The target is a bacterial isochorismatase-like domain-containing protein.

Target sequence: MDQYNIRHACPEPGRCALLVIDMQRYFFSIATPILGNVLSIIEACRSKGIRIIFTRHGHRDVSEDGGMLAEWWGDQIDHGSKNWKLIEALKASDADIIIDKNRYSVFHGTGFHEILKSQKIDELIITGVMTNCCCETTARDAFVRDYRVFFVSDATATVNDELHVASLKNLAFGFAYIVSTKLLCGYLSKGDYT

Starting binder sequence: NDRREYLVGLAIDLLDLVEDYAENNPEEIDEDSEEQIEKLEELLEKLKDKDADKEAFMEFKDVVEEFLEEYIGDTESPIKIFESFIYSVFD

Here is the predicted structure of the unmutated complex.
């Protein structure tokens, strides 16, 4: 049931990118329940020529790039470690873009906005982990930058349903079109007019 | 991408989970569990072969499932996803 899909729009493949946030080995247990849906969305997006953008959260030197995340969590993902690697099942290819980041928002310090502008992209489909941290922060940041945001309710995940639902409620209110994997893939399969 | 390649990727992810557990819990690893890990490594190499069939993937699944249930517990979701993909590729 898609009770958070209170505003309606269809992504336009020529203006859209898929963002797969932090689906790394470190997050495997959180990522596993949504992995099937994320893979289905990747396949649908590739079939329409939509760019796939993966992000990896990590720190090269926590004393320089850790900030409040290091203080708050105490635990970090070291750049280049086993835990930093993308989940193998995602099969990221040379044609995909991979953004390394060290803050919740994909936009912070990464050149992400400039990359999207250079490709004339102003729509983002958001999947990955964690719903209420990296995914939500990125969704809100994208909205403020005038992106149309499609937030996929069953292709994002966090540590519990309460936090997940809280994010969906707030995002649906003022930031994003909340869609299910089924609804999104249905939109993409209809998009033969481009 | 070939759904088969996604399935092989999932197999790699599952073996990594098993190996990480063994590395972090060496006192729980005995000769039987070492044999299971060695078997999984051998099976994985077979799965990378383009001619690997449904039975090969199911054998890998069964060994991983046995290890996870015995040592880790609440990991049925990765097994269910892997099994679902096996049926998707071969059925």

All structures and binding outcomes described here were computed, and none was measured in an experiment.

## Mutant 1: G9I

G9I put a branched side chain in the binder's first helix. The starting design had no reliable placement on the target, so Gly9 had no identifiable partners. With this mutation, predicted binding went down. The mutant was also unplaced, leaving no contacts to explain the drop, and the start remained the working design.

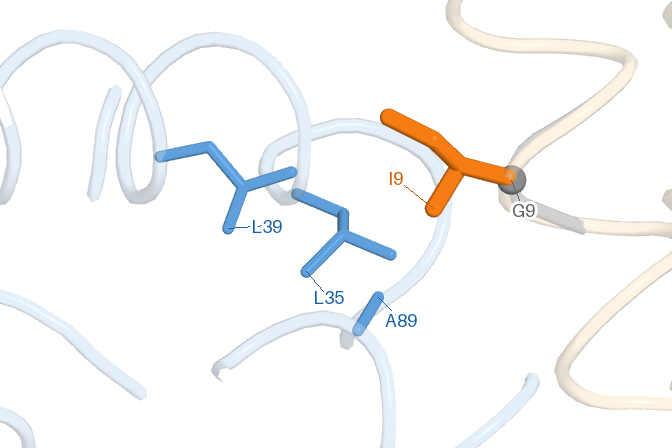
G9I near target Leu35, Leu39 and Ala89, with the old binder laid onto the new pose, the old side chain gray, the new one orange and target residues blue. These views use one predicted model apiece and draw its polar contacts as dashes; the discussion ignores those that don't recur across predictions.

## Mutant 2: D16E and S77A

D16E lengthened an acid in the first helix, and S77A removed a hydroxyl in the fourth. Neither original residue had known contacts. In their presence, modelled binding appeared diminished. The pose stayed uncertain, offering no explanation, and both were dropped.

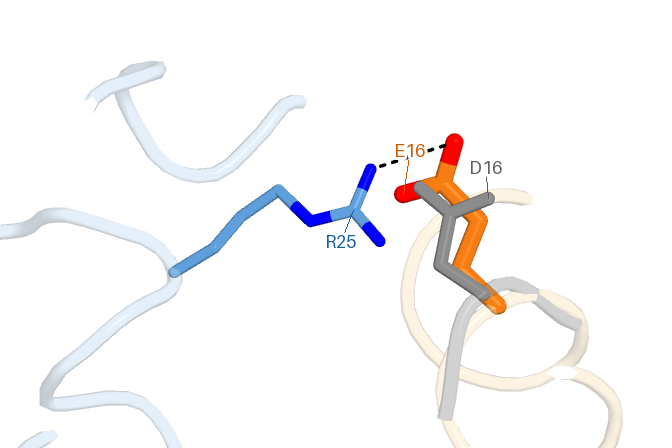
D16E beside target Arg25.

## Mutant 3: F85V

F85V shrank the binder's Phe85, a fourth-helix residue with no assignable partner yet. When introduced, it impaired predicted binding. Lost hydrophobic surface may have mattered, but no dependable pose emerged to show it. Phe85 stayed.

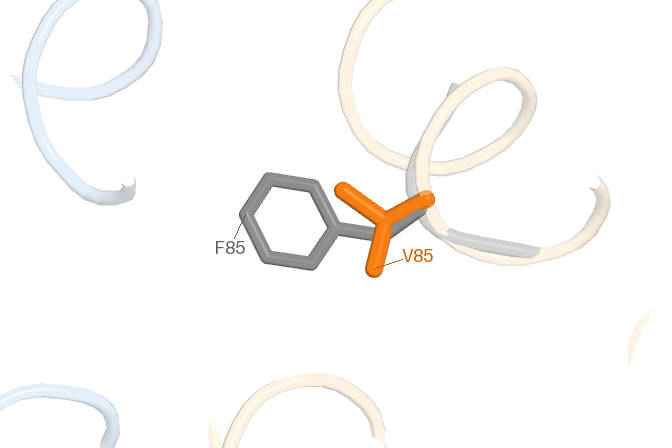
F85V, with the old binder laid onto the new pose and no target residue close enough to draw.

## Mutant 4: E5S and P78K

E5S removed a charge from the first helix, while P78K added one to the fourth. The contacts of binder Glu5 and Pro78 were still undefined. With both made, computed binding went down. This mutant also failed to settle on the target, so the cause was unclear, and it was set aside.

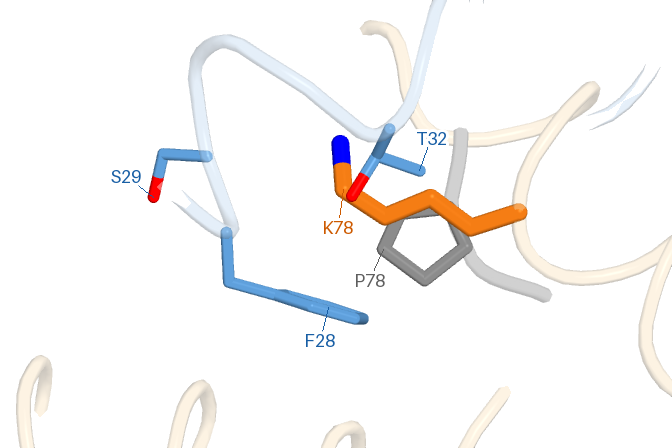
P78K near target Phe28, Ser29 and Thr32.

## Mutant 5: T75M

T75M gave the loop before the binder's fourth helix a longer, more hydrophobic side chain. Thr75 had no established contacts. In the presence of T75M, predicted binding appeared enhanced, and this became the working design.

The binder now had a credible pose, with its first and fourth helices against the target. Met75 itself made no consistent contact, so the gain may have been indirect, perhaps through the shape of the loop.

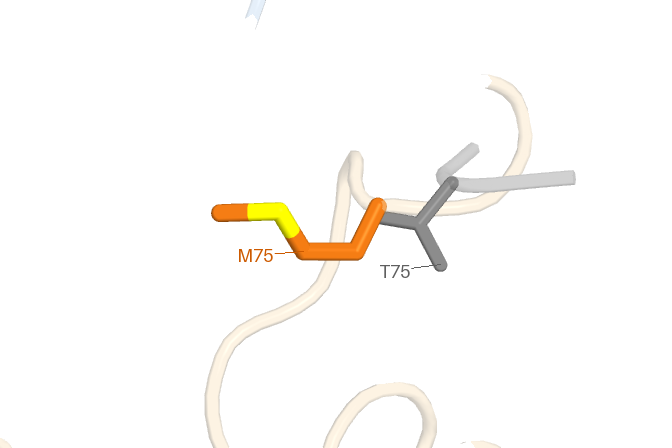
T75M, with no target residue close enough to draw.

## Mutant 6: D13I and D20E

D13I and D20E altered acids in the binder's first helix. Asp13 lay against target Phe28, Ile87 and Glu88 and hydrogen-bonded to the backbone of Glu88 and Ala89. Asp20 formed a salt bridge with target Lys82.

Together, the mutations severely impaired predicted binding and were discarded. The pose became unreliable. Isoleucine's side chain cannot form hydrogen bonds, which was a plausible cause, although the longer acid at position 20 could also have contributed.

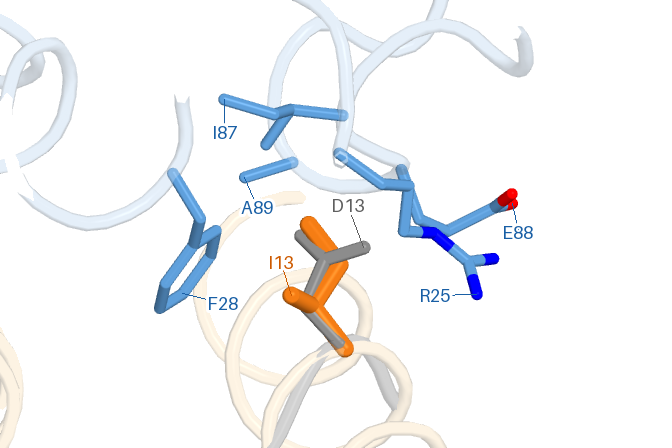
D13I among target Arg25, Phe28, Ile87, Glu88 and Ala89, with the mutant laid onto the earlier design's pose.

## Mutant 7: D13H and E23Q

D13H replaced the aspartate bonded to the target's backbone, and E23Q neutralized binder Glu23, another first-helix salt-bridge partner of target Lys82. With these mutations, modelled binding fell sharply, and neither was kept. No clear placement survived. Histidine can form hydrogen bonds, but its ring may not have fitted where the small carboxylate did, and the lost charge at position 23 offered a second explanation.

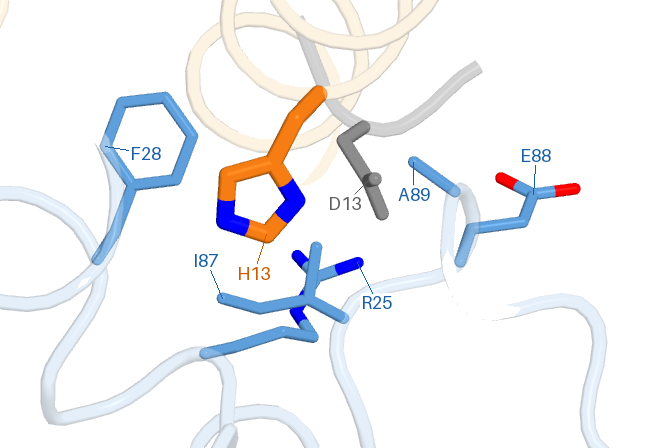
D13H among target Arg25, Phe28, Ile87, Glu88 and Ala89.

## Mutant 8: D20S and S77A

D20S removed the binder acid paired with target Lys82, and S77A trimmed a serine that only grazed target Thr32 and Pro33. In their presence, predicted binding appeared greatly diminished, so the working design stood. The mutant had no dependable pose. Losing the salt bridge was an obvious candidate, but S77A had now appeared in two unfavorable pairs and could not be cleared.

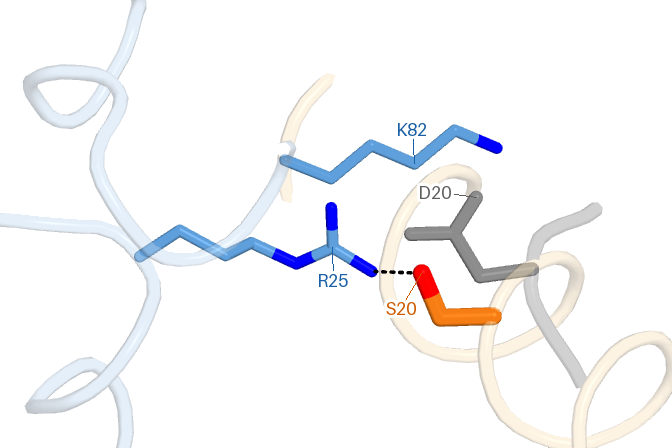
D20S near target Arg25 and Lys82.

## Mutant 9: I12A and L14F

I12A shortened a first-helix residue resting on target Glu88, and L14F enlarged one resting on target Phe28. When introduced together, they impaired computed binding and were not retained. The binder's position again became uncertain. Alanine may have given up useful packing, or phenylalanine may have crowded the target's ring.

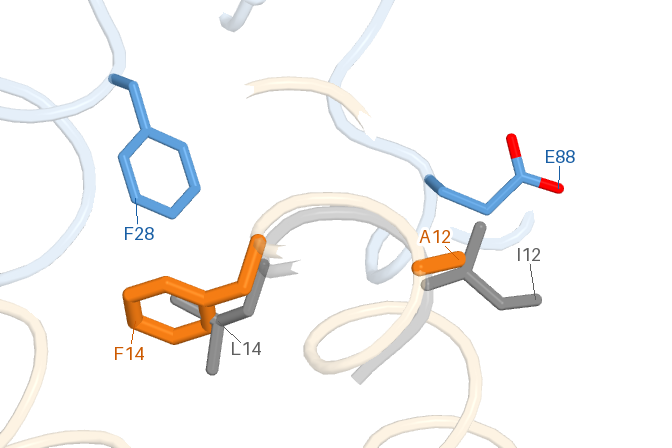
L14F and I12A with target Phe28 and Glu88.

## Mutant 10: I12K

I12K placed a positive charge where binder Ile12 packed against target Glu88. With this mutation alone, predicted binding went down steeply, and Ile12 stayed. No defined pose remained, despite the apparent opportunity for a salt bridge. Together with the alanine mutant, this suggested that the position needed compact hydrophobic bulk, either against the glutamate's carbon chain or within the binder itself.

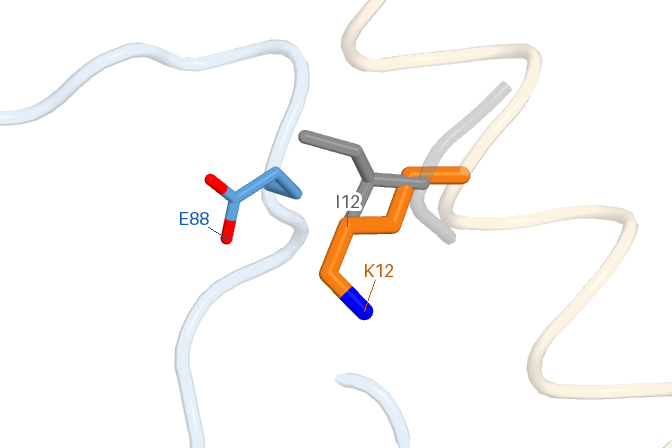
I12K beside target Glu88.

## Mutant 11: D2I and I81L

D2I replaced an acid at the start of the binder's first helix that had no lasting target contact. I81L reshaped a fourth-helix residue that brushed target Thr32 and Pro33. In their presence, modelled binding appeared enhanced, and both entered the working design.

Ile2 packed against target Leu39, Leu81 settled against Thr32 and Leu35, and binder Glu5 gained contact with target Lys91. Better coverage of the target's exposed leucines probably helped, though the credit could not be divided between the mutations.

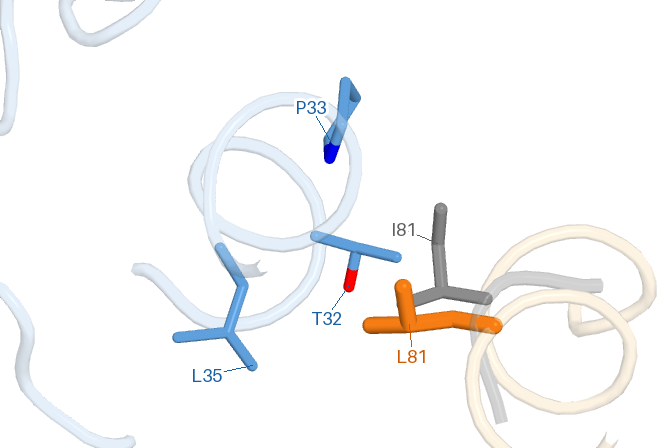
I81L near target Thr32, Pro33 and Leu35.

## Mutant 12: Y6L and D13E

Y6L removed a first-helix tyrosine that touched target Leu39, Glu43 and Lys91 and hydrogen-bonded to Glu43. D13E lengthened the aspartate held against the backbone of target Glu88 and Ala89.

When introduced, the pair strongly impaired predicted binding and was rejected. The binder lost its defined placement. Glutamate kept the charge but may have overshot the backbone groups, while leucine lacked the tyrosine's reach and polar tip. Either could have been responsible.

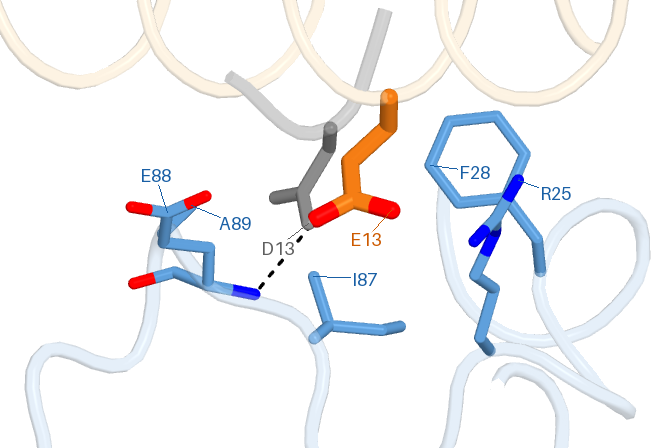
D13E among target Arg25, Phe28, Ile87, Glu88 and Ala89.

## Mutant 13: F85Q

F85Q put a polar amide where the binder's Phe85 covered target Gly36 and Leu39. With it, computed binding dropped markedly, and the working design was unchanged.

Gln85 found no stable partner. Binder Tyr6 lost its hydrogen bond and packing with target Glu43, and binder Leu10 shifted from target Phe28 to Ala89. Glycine leaves a flat patch on a helix that a large nonpolar group can cover, and losing that cover seemed to disturb the binder's first helix too.

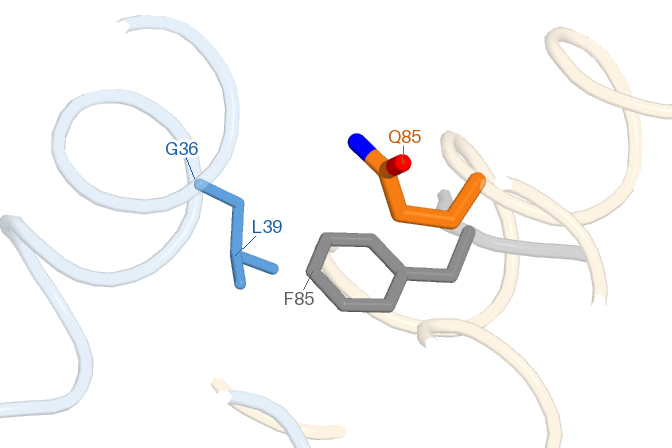
F85Q near target Gly36 and Leu39.

## Mutant 14: P78A

P78A replaced a proline in the binder's fourth helix that packed against target Phe28 and Thr32. In its presence, predicted binding appeared enhanced, and the mutation was carried forward. Ala78 touched the same residues only lightly, so added contact did not explain the gain. A small side chain with a normal backbone may have let the helix sit more comfortably.

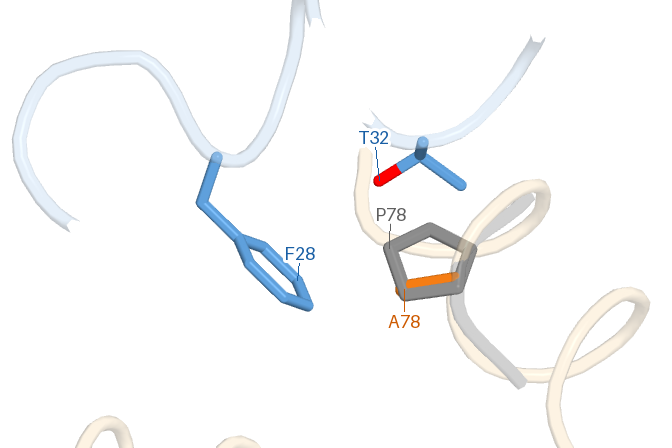
P78A beside target Phe28 and Thr32.

## Mutant 15: D13W and D16Q

D13W put a large ring in place of the binder aspartate that met target Phe28 and residues 87 to 89. D16Q neutralized binder Asp16, which engaged target Arg25 through packing, a salt bridge and a backbone hydrogen bond.

When introduced, they greatly impaired modelled binding, and both were dropped. No trustworthy pose remained. Tryptophan was probably too bulky for the aspartate's site, and glutamine could not preserve the charge pairing, but their separate effects were unknown.

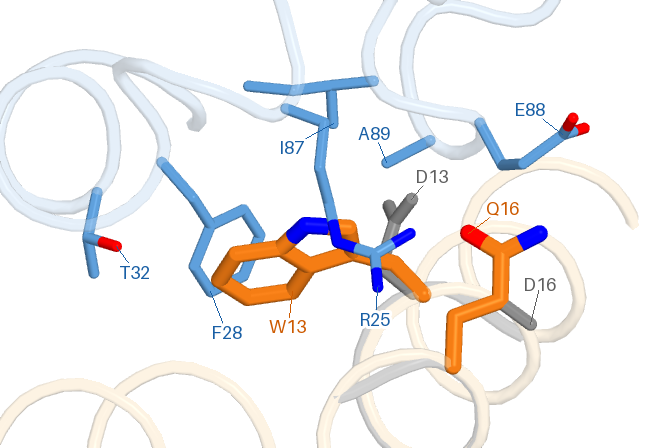
D13W and D16Q with target Arg25, Phe28, Thr32, Ile87, Glu88 and Ala89, with the mutant laid onto the earlier design's pose.

## Mutant 16: Y6R and F85M

Y6R replaced the binder tyrosine lying against target Leu39, Glu43 and Lys91. F85M exchanged the ring over target Gly36 and Leu39 for a flexible nonpolar chain. With both made, predicted binding went up, and this became the working design.

Arg6 kept the packing on Leu39 and Lys91, but lost the hydrogen bond to Glu43 and approached the like charge of target Arg46. Met85 stayed on Leu39. Binder Ile2, Leu10 and Leu81 gained contacts with target Lys91, Ala89 and Gly36, respectively. The flexible side chains may have let both helices fit more closely, outweighing the repulsion.

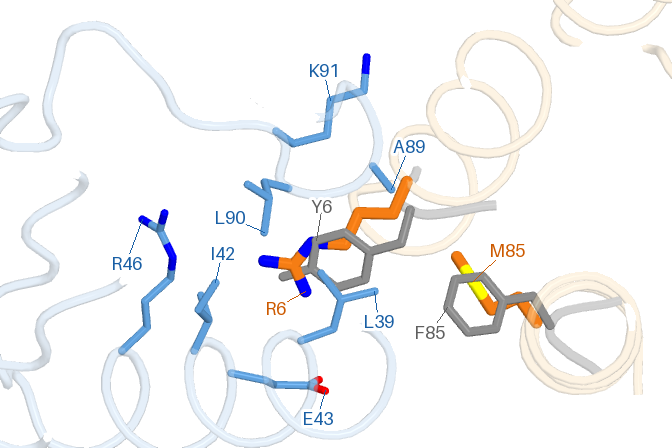
Y6R and F85M with target Leu39, Ile42, Glu43, Arg46, Ala89, Leu90 and Lys91.

## Mutant 17: R3Q and L10P

R3Q removed the binder's salt bridge to target Glu43, and L10P replaced a first-helix leucine lying on target Phe28 and Ala89. In their presence, computed binding appeared much diminished, and neither was adopted.

Gln3 had no persistent contact, and Pro10 reached only Ala89. Binder Ile2 and Glu5 left target Lys91, and Arg6 left Leu39. A proline in mid-helix probably distorted this stretch, with the missing salt bridge perhaps adding to the loss.

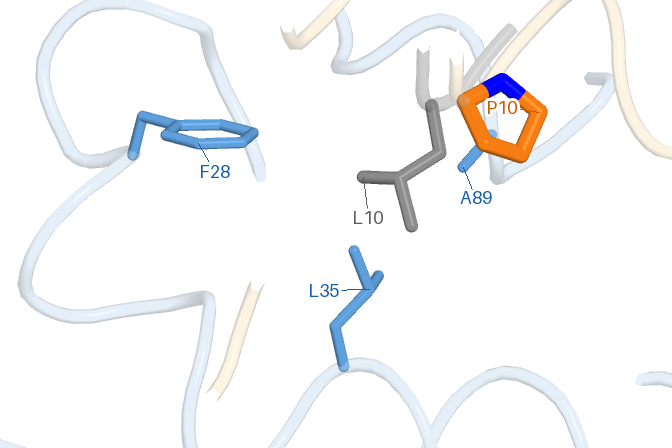
L10P near target Phe28, Leu35 and Ala89.

## Mutant 18: R6Y

R6Y restored the original tyrosine while keeping Met85. Binder Arg6 had packed against target Leu39 and Lys91, close to Arg46. When introduced, the reversion impaired predicted binding, so Arg6 stayed.

Tyr6 touched Leu39 and Lys91 but did not recover its hydrogen bond to Glu43. Binder Ile2 lost target Lys91, and Leu81 lost Gly36. Arginine was therefore preferred alongside Met85, possibly because it accommodated those neighboring contacts. Whether F85M helped by itself remained unresolved.

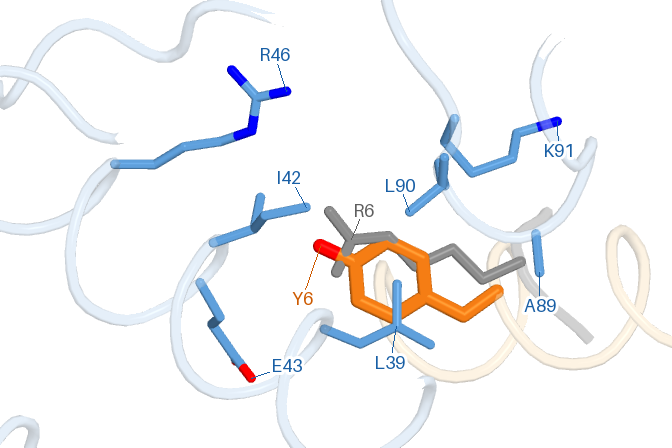
R6Y with target Leu39, Ile42, Glu43, Arg46, Ala89, Leu90 and Lys91.

## The final design and what the target favored

Mutant 16 was the best overall, carrying D2I, Y6R, T75M, P78A, I81L and F85M. Its predicted binding was far better than that of the start, and its interface was modelled with confidence.

Final binder sequence: NIRRERLVGLAIDLLDLVEDYAENNPEEIDEDSEEQIEKLEELLEKLKDKDADKEAFMEFKDVVEEFLEEYIGDMESAIKLFESMIYSVFD

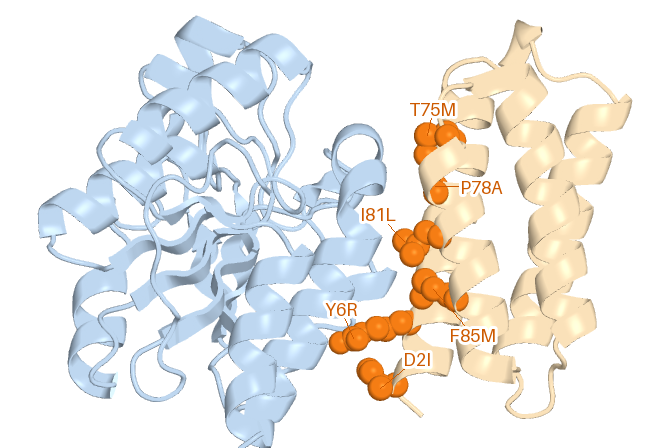
The final complex, with the target pale blue, the binder pale orange and side chains that differ from the start as orange spheres.

The predictions favored a first helix with short acids at defined sites. Binder Asp13 bonded to the backbone of target Glu88 and Ala89, Asp16 paired with Arg25, and Asp20 with Arg25 and Lys82. Every replacement of these acids fared worse, even with glutamate, although each came with a second mutation. Toward the helix's start, binder Arg3 paired with target Glu43, while Ile2, Glu5 and Arg6 packed against Lys91.

Elsewhere, the predictions favored nonpolar side chains. Binder Leu10, Leu14, Leu17 and, in the final pose, Met75 gathered around target Phe28, while Ile12 rested on Glu88. In the fourth helix, Ser77 hydrogen-bonded to target Thr32 with the small Ala78 beside it, Leu81 covered Leu35 and Gly36, and Met85 covered Leu39.

The clearest things to avoid were lysine at binder position 12 and glutamine at 85, with proline inside the first helix also suspect. Charge alone was a poor guide: lysine beside target Glu88 was disfavored, while arginine near target Arg46 was preferred to tyrosine.